Client: The target is a bacterial RelE/ParE family toxin from a type II toxin-antitoxin system: MKIMDGQTDVSSLADLGSVAVRLLCSGDFTALATQFGYALAYDRDPAVAIREELALSLSDLGASTLGPPPDQLPSVSYFEPNDTRLFALVEQYIPTDRTGHVLLELIVSSQGADKHVVLEQISAAA

The starting design is a 66-residue minibinder: RRDRIYQQIRDLAQSGPEDYEEFRRDLKRLRALLRQAKKKNPNGLSPETAELIIIFREKKKRFFAQ

Predicted structure:
Amino acid sequence: MKIMDGQTDVSSLADLGSVAVRLLCSGDFTALATQFGYALAYDRDPAVAIREELALSLSDLGASTLGPPPDQLPSVSYFEPNDTRLFALVEQYIPTDRTGHVLLELIVSSQGADKHVVLEQISAAA
Amino acid sequence: RRDRIYQQIRDLAQSGPEDYEEFRRDLKRLRALLRQAKKKNPNGLSPETAELIIIFREKKKRFFAQ
Repeated sequence: MKIMDGQTDVSSLADLGSVAVRLLCSGDFTALATQFGYALAYDRDPAVAIREELALSLSDLGASTLGPPPDQLPSVSYFEPNDTRLFALVEQYIPTDRTGHVLLELIVSSQGADKHVVLEQISAAA
Repeated sequence: RRDRIYQQIRDLAQSGPEDYEEFRRDLKRLRALLRQAKKKNPNGLSPETAELIIIFREKKKRFFAQ
């Protein structure tokens, strides 16, 4: 997802994180893949890869389902100047039907004058 | 100190797991190191943390890109 320079503030990035979280929680893996992509899909179909990562994450937690999207906004962190073009990290912990959480991560990267938001990772977290 | 953490991460990224269980253990270890790196700079994410994310991507790429 390409974003404008006026969309890189904490509130704007947190809102994008909330969109991604809602899509994941509703099981709309196709919409999540279409809007955000998936940086770690590689040779896999992005929507399928997202679904499989969520399933593995839930299995690691002994959980069956994600809970509702949290009321708390996603956290936003900015990278100091660096050579990797990574600009920001957006993180949200999502409750499950067990005691564990699934962590959703978005990465904001610079490419030329533009910024791009991509789904980076879905993982098991305590 | 800093060099030791990055050397451990480079070693993990260069290792090629033979099976899925070893791959998942390596990913869990890389994630723990990334969490430690994030804590060292509470006001922002360091260039070293950015490099760790790139190394994490490379580990997954070696497994899923065939």

Where does it sit?

Consultant: Its third helix runs from target Phe79 and Leu86 to a target loop carrying Leu40, Tyr42 and Arg44. Its second helix meets target Asp60, Glu91 and Ser123, while binder Leu45 forms backbone hydrogen bonds with target Tyr78 and Glu80. All structures and outcomes here come from prediction, not measurement.

Client: What does the binder change Phe64Met do?

Consultant: Computed binding is essentially unchanged, so the starting design stays. Methionine lies against target Tyr42 and Arg44 as phenylalanine does, suggesting that a ring is not essential.

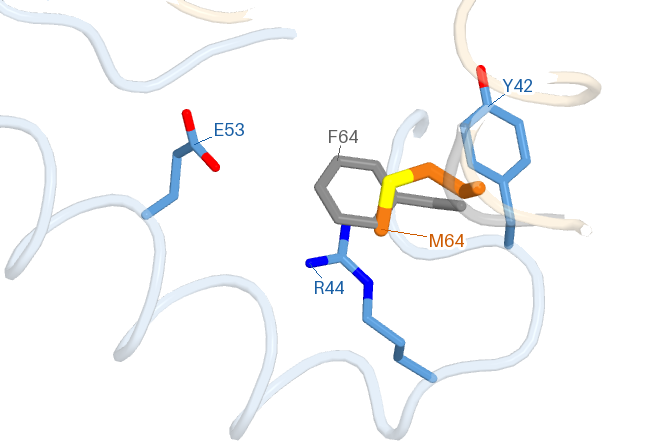
Phe64Met beside target Tyr42 and Arg44, with the old side chain gray, the new one orange and target residues blue. The close-ups each come from a single predicted structure, whose polar contacts are dashed; the discussion ignores those that don't recur across predictions.

Client: And Lys61Ile?

Consultant: Predicted affinity falls. Isoleucine still touches target Tyr42 and adds a backbone hydrogen bond to it. Losses elsewhere, including binder Asn41's hydrogen bond to target Glu80, may outweigh that gain.

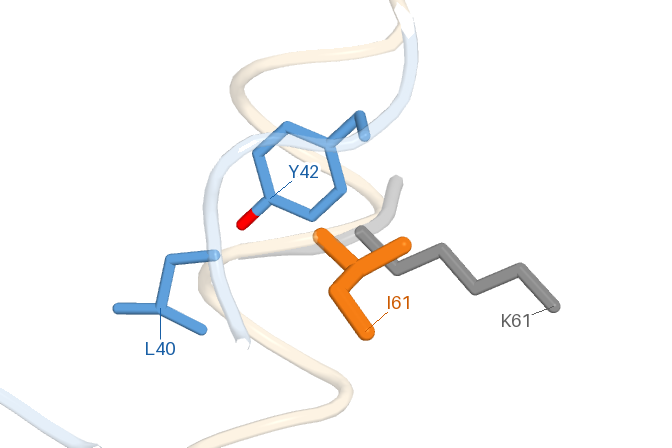
Lys61Ile near target Leu40 and Tyr42.

Client: How about Ala50Lys with Phe56His?

Consultant: That candidate is a poorer predicted binder. Lysine loses alanine's contact with target Asn82, while histidine hydrogen-bonds to target Gln121 but leaves target Leu40. Crowding at position 50 or reduced hydrophobic contact at 56 could be responsible.

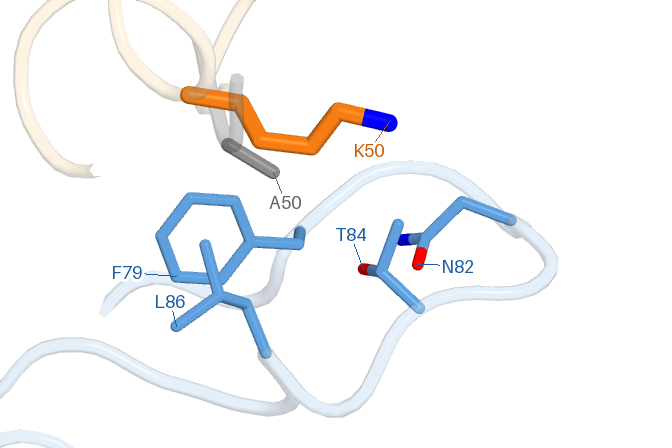
Ala50Lys among target Phe79, Asn82, Thr84 and Leu86.

Client: What about Arg1Ser, Lys38Arg and Phe64Glu together?

Consultant: This comes out ahead in the prediction and becomes the best design so far. Glu64 keeps touching target Tyr42 and forms a salt bridge with target Arg44. Arg38 preserves the bridge to target Glu91, and position 1 has no stable contact either way. The new charge pair may help, but no change is isolated.

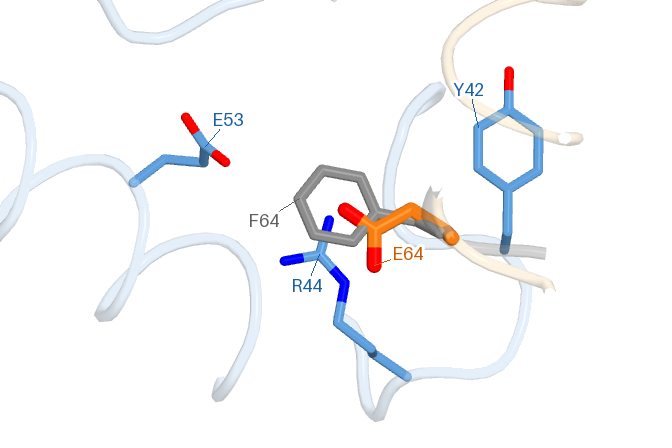
Phe64Glu beside target Tyr42 and Arg44.

Client: From there, what do Arg31Tyr and Glu64Tyr do?

Consultant: Computed binding goes up, making this the best design so far. Tyr31 gives up a hydrogen bond to target Gln121 but still rests on it and target Ser123. Tyr64 trades the salt bridge for packing against target Arg44, alongside Tyr42. Broad rings may suit both surfaces, though their contributions cannot be separated.

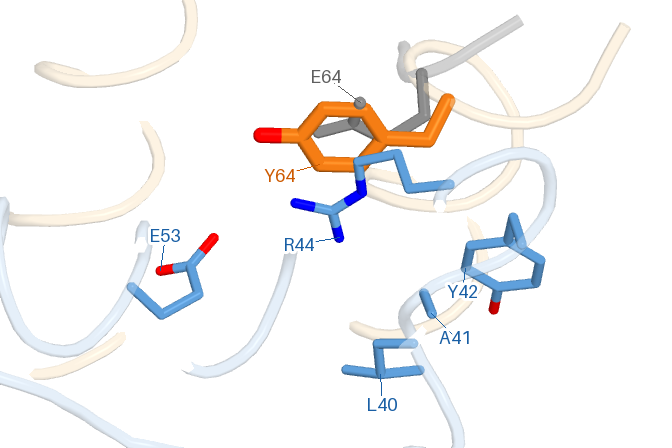
Glu64Tyr beside target Leu40, Tyr42 and Arg44.

Client: And Lys61Glu with Tyr64Glu?

Consultant: Predicted affinity falls sharply. Both glutamates touch target Tyr42, but position 64 loses target Arg44 and forms no salt bridge. Two nearby negative charges may be a poor exchange for the lysine and the ring.

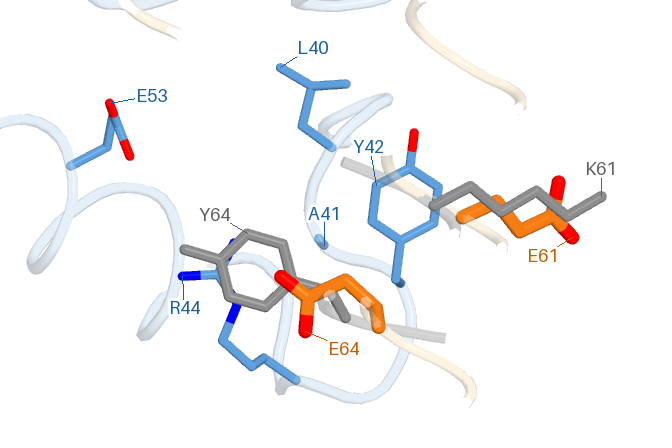
Lys61Glu and Tyr64Glu near target Tyr42, Arg44 and Glu53.

Client: How do Arg24Asn, Arg35Phe and Ala50Met fare?

Consultant: They come out far behind in the prediction, with no reliable placement of the binder. Beforehand, Arg24 pairs with target Glu53, Arg35 hydrogen-bonds to target Ala124's backbone, and Ala50 nestles against target Phe79 and Leu86. Disturbing any of these could matter.

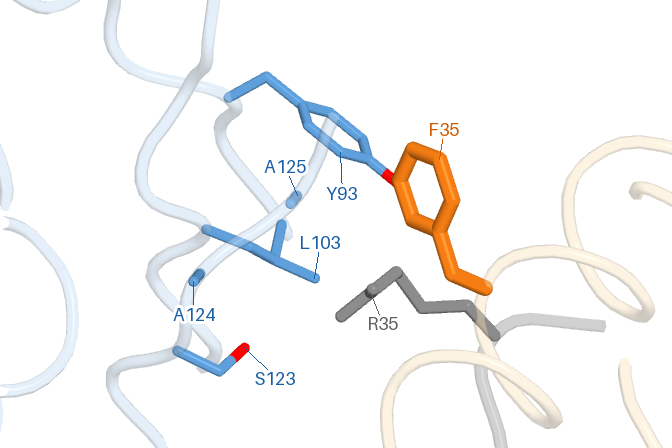
Arg35Phe, laid onto the earlier design's pose, near target Tyr93, Leu103 and Ala124.

Client: What about Ala50Tyr alone?

Consultant: It is predicted to impair binding severely, and the binder's position becomes uncertain. Alanine fits against target Phe79, Asn82, Thr84 and Leu86, where a large ring probably lacks room. The lysine and methionine candidates are consistent with that reading.

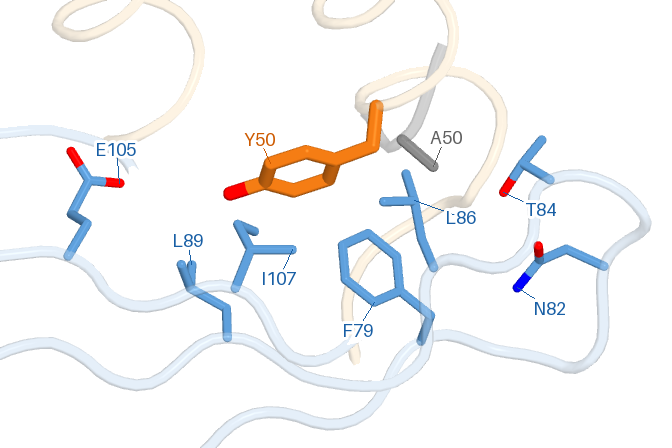
Ala50Tyr with target Phe79, Asn82, Thr84 and Leu86.

Client: And Tyr31Ala plus Pro47Ala?

Consultant: Computed binding goes down. Ala31 loses target Ser123 and only grazes Gln121, while Ala47 keeps target Asn82 but loses Glu80. Both smaller side chains cover less surface, which may explain the decline.

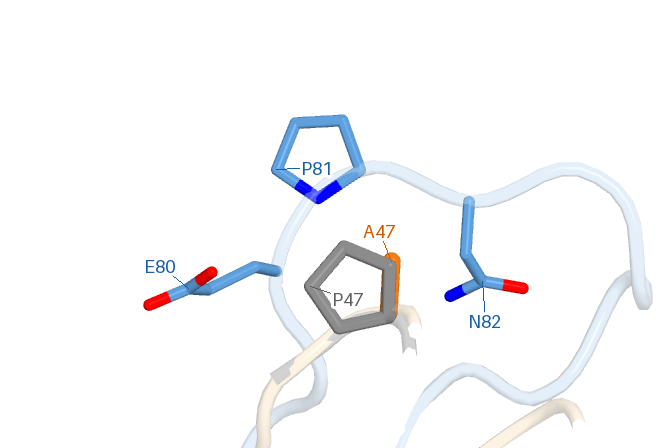
Pro47Ala beside target Glu80, Pro81 and Asn82.

Client: What happens with Ala65Leu?

Consultant: It gives a poorer predicted binder. Leucine keeps target Tyr42 and reaches Asp43, but hydrogen bonds disappear between binder Gln66 and target Asp43, and between binder Lys60 and target Tyr38. The added bulk may shift the binder's tail.

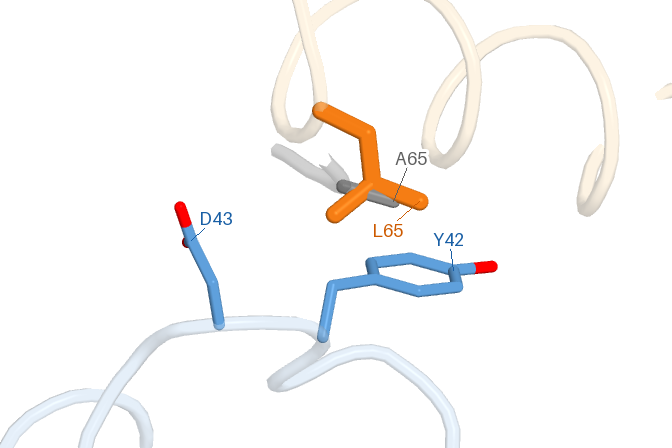
Ala65Leu beside target Tyr42 and Asp43.

Client: How about Thr49His with Tyr64Glu?

Consultant: Predicted affinity falls steeply. Position 49 only brushes target Phe79 either way. Glu64 keeps target Tyr42 and bridges to Arg44, while binder Arg38 loses target Leu89 and Glu105. Either change could be responsible, but the new salt bridge does not rescue the pair.

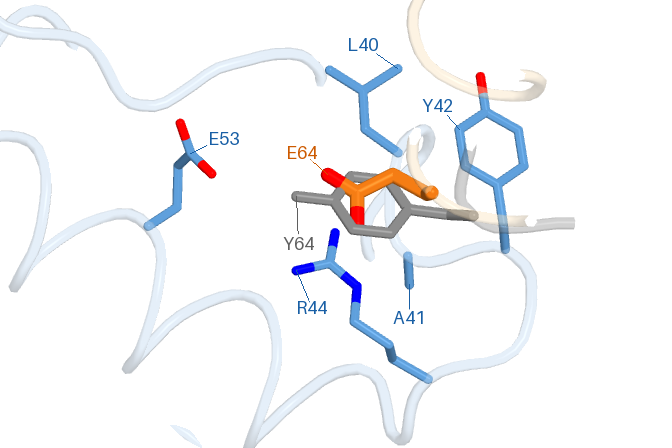
Tyr64Glu beside target Tyr42 and Arg44.

Client: And Arg35Phe with Arg38Gln?

Consultant: This is a much poorer predicted binder. Phe35 loses arginine's packing against target Leu103 and Ala125 and its hydrogen bond to Ala124. Neutral Gln38 cannot keep the salt bridges to target Glu91 and Glu105. Both replacements hardly reach the target, suggesting that this patch favors long, positive side chains.

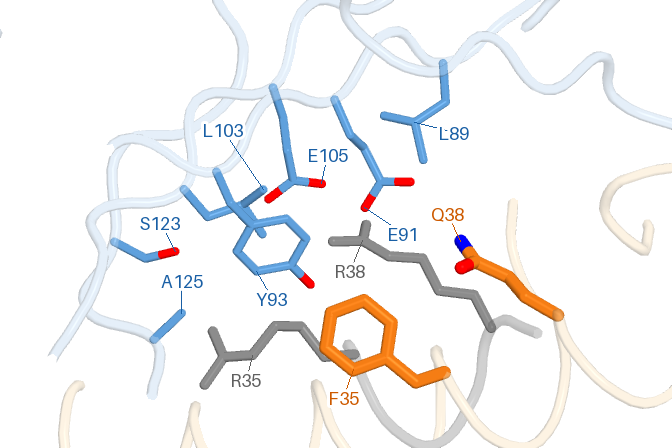
Arg35Phe and Arg38Gln near target Glu91, Tyr93, Leu103 and Glu105.

Client: What do Tyr20Ala and Asn43Val do?

Consultant: They are predicted to impair binding. Position 20 loses only a glancing touch on target Leu56, and binder position 43 has no lasting contact before or after. The contacts do not explain this result.

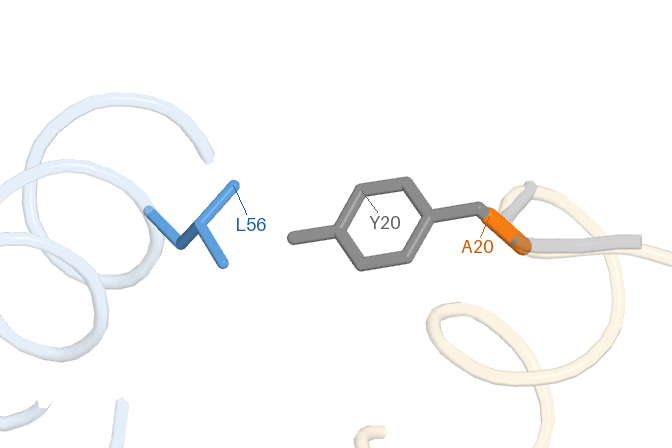
Tyr20Ala near target Leu56.

Client: What about Lys60Gln and Lys61Glu?

Consultant: Computed binding goes down a long way. Gln60 touches target Leu40 and Tyr42 but lacks lysine's hydrogen bond to target Tyr38. Glu61 stays on target Tyr42, while the binder's tail loses contacts. Removing positive charge near target Glu53 may also contribute.

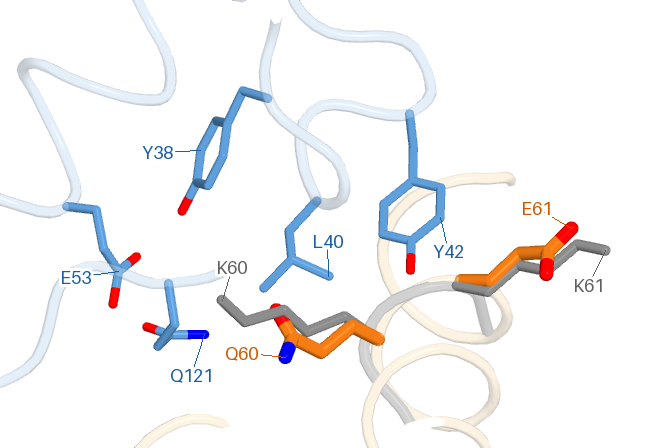
Lys60Gln and Lys61Glu near target Tyr38, Tyr42 and Glu53.

Client: And Tyr20Val with Tyr64Asp?

Consultant: That candidate comes out far behind in the prediction. Val20 loses the faint contact with target Leu56, and Asp64 scarcely reaches target Tyr42 and Arg44. Aspartate may be too short to replace the ring, although position 20 could share the blame.

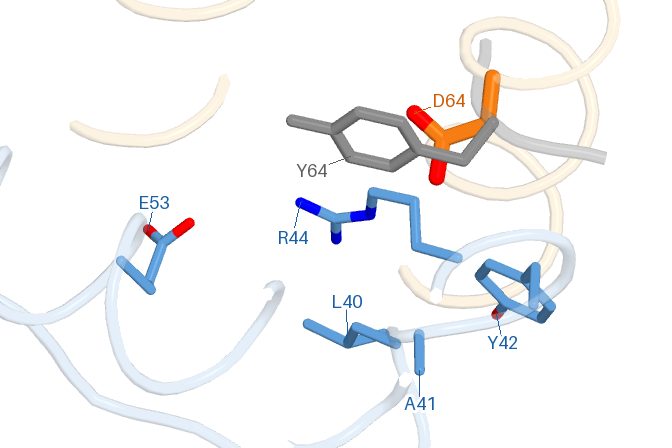
Tyr64Asp beside target Leu40, Tyr42 and Arg44.

Client: How does Arg38Lys fare?

Consultant: Predicted affinity rises, and the change is kept. Like arginine, lysine lies against target Leu89 and bridges to target Glu91 and Glu105. Positive charge suits that acidic pair, but the contacts do not show why lysine does better.

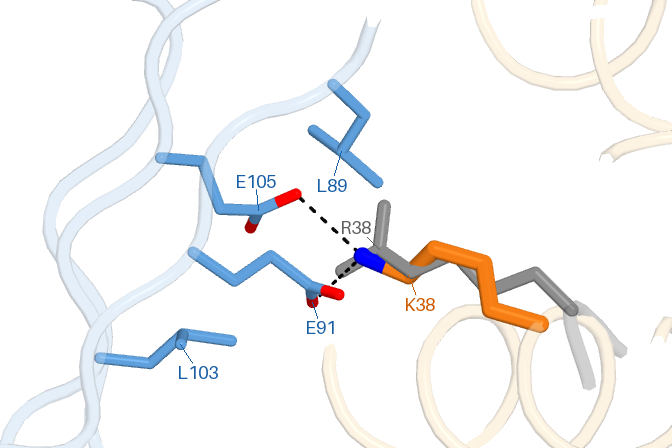
Arg38Lys among target Leu89, Glu91 and Glu105.

Client: Which design is best overall?

Consultant: That candidate, a far better predicted binder than the start: SRDRIYQQIRDLAQSGPEDYEEFRRDLKRLYALLRQAKKKNPNGLSPETAELIIIFREKKKRFYAQ

It carries Arg1Ser, Arg31Tyr and Phe64Tyr, with position 38 back to lysine, and its interface is modelled with confidence.

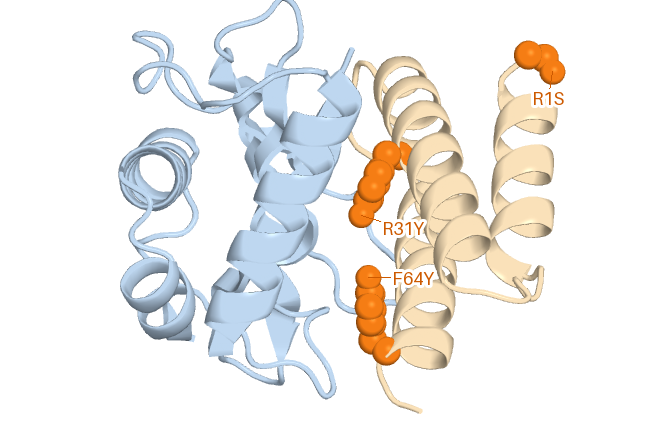
The final complex, with the target pale blue, the binder pale orange and side chains that differ from the start as orange spheres.

Client: So what does this target want from a binder?

Consultant: The predictions favor long, positive side chains on the second helix: Lys38 for target Glu91 and Glu105, and Arg35 for target Ala124's backbone. Binder Arg24 and Lys28 also pair with target Glu53 and Asp60. Tyrosine appears to suit position 31, against target Ser123, and position 64, against target Tyr42 and Arg44, though that evidence comes from combined changes.

On the third helix, the predictions favor a small Ala50 beside target Phe79, and lysines at 60 and 61 beside target Tyr38 and Tyr42. Binder Leu45, Ile53 and Ile54 cover the hydrophobic patch around target Phe79 and Leu86, and binder Arg57 bridges to target Glu120, although no candidate varies these four.

The predictions disfavor bulk at 50, leucine at 65 and isoleucine at 61. Judging from combined changes, they also disfavor removing the positive charges at 35 and 38, trimming Tyr31 and Pro47, and putting acidic residues in place of Lys61 or Tyr64.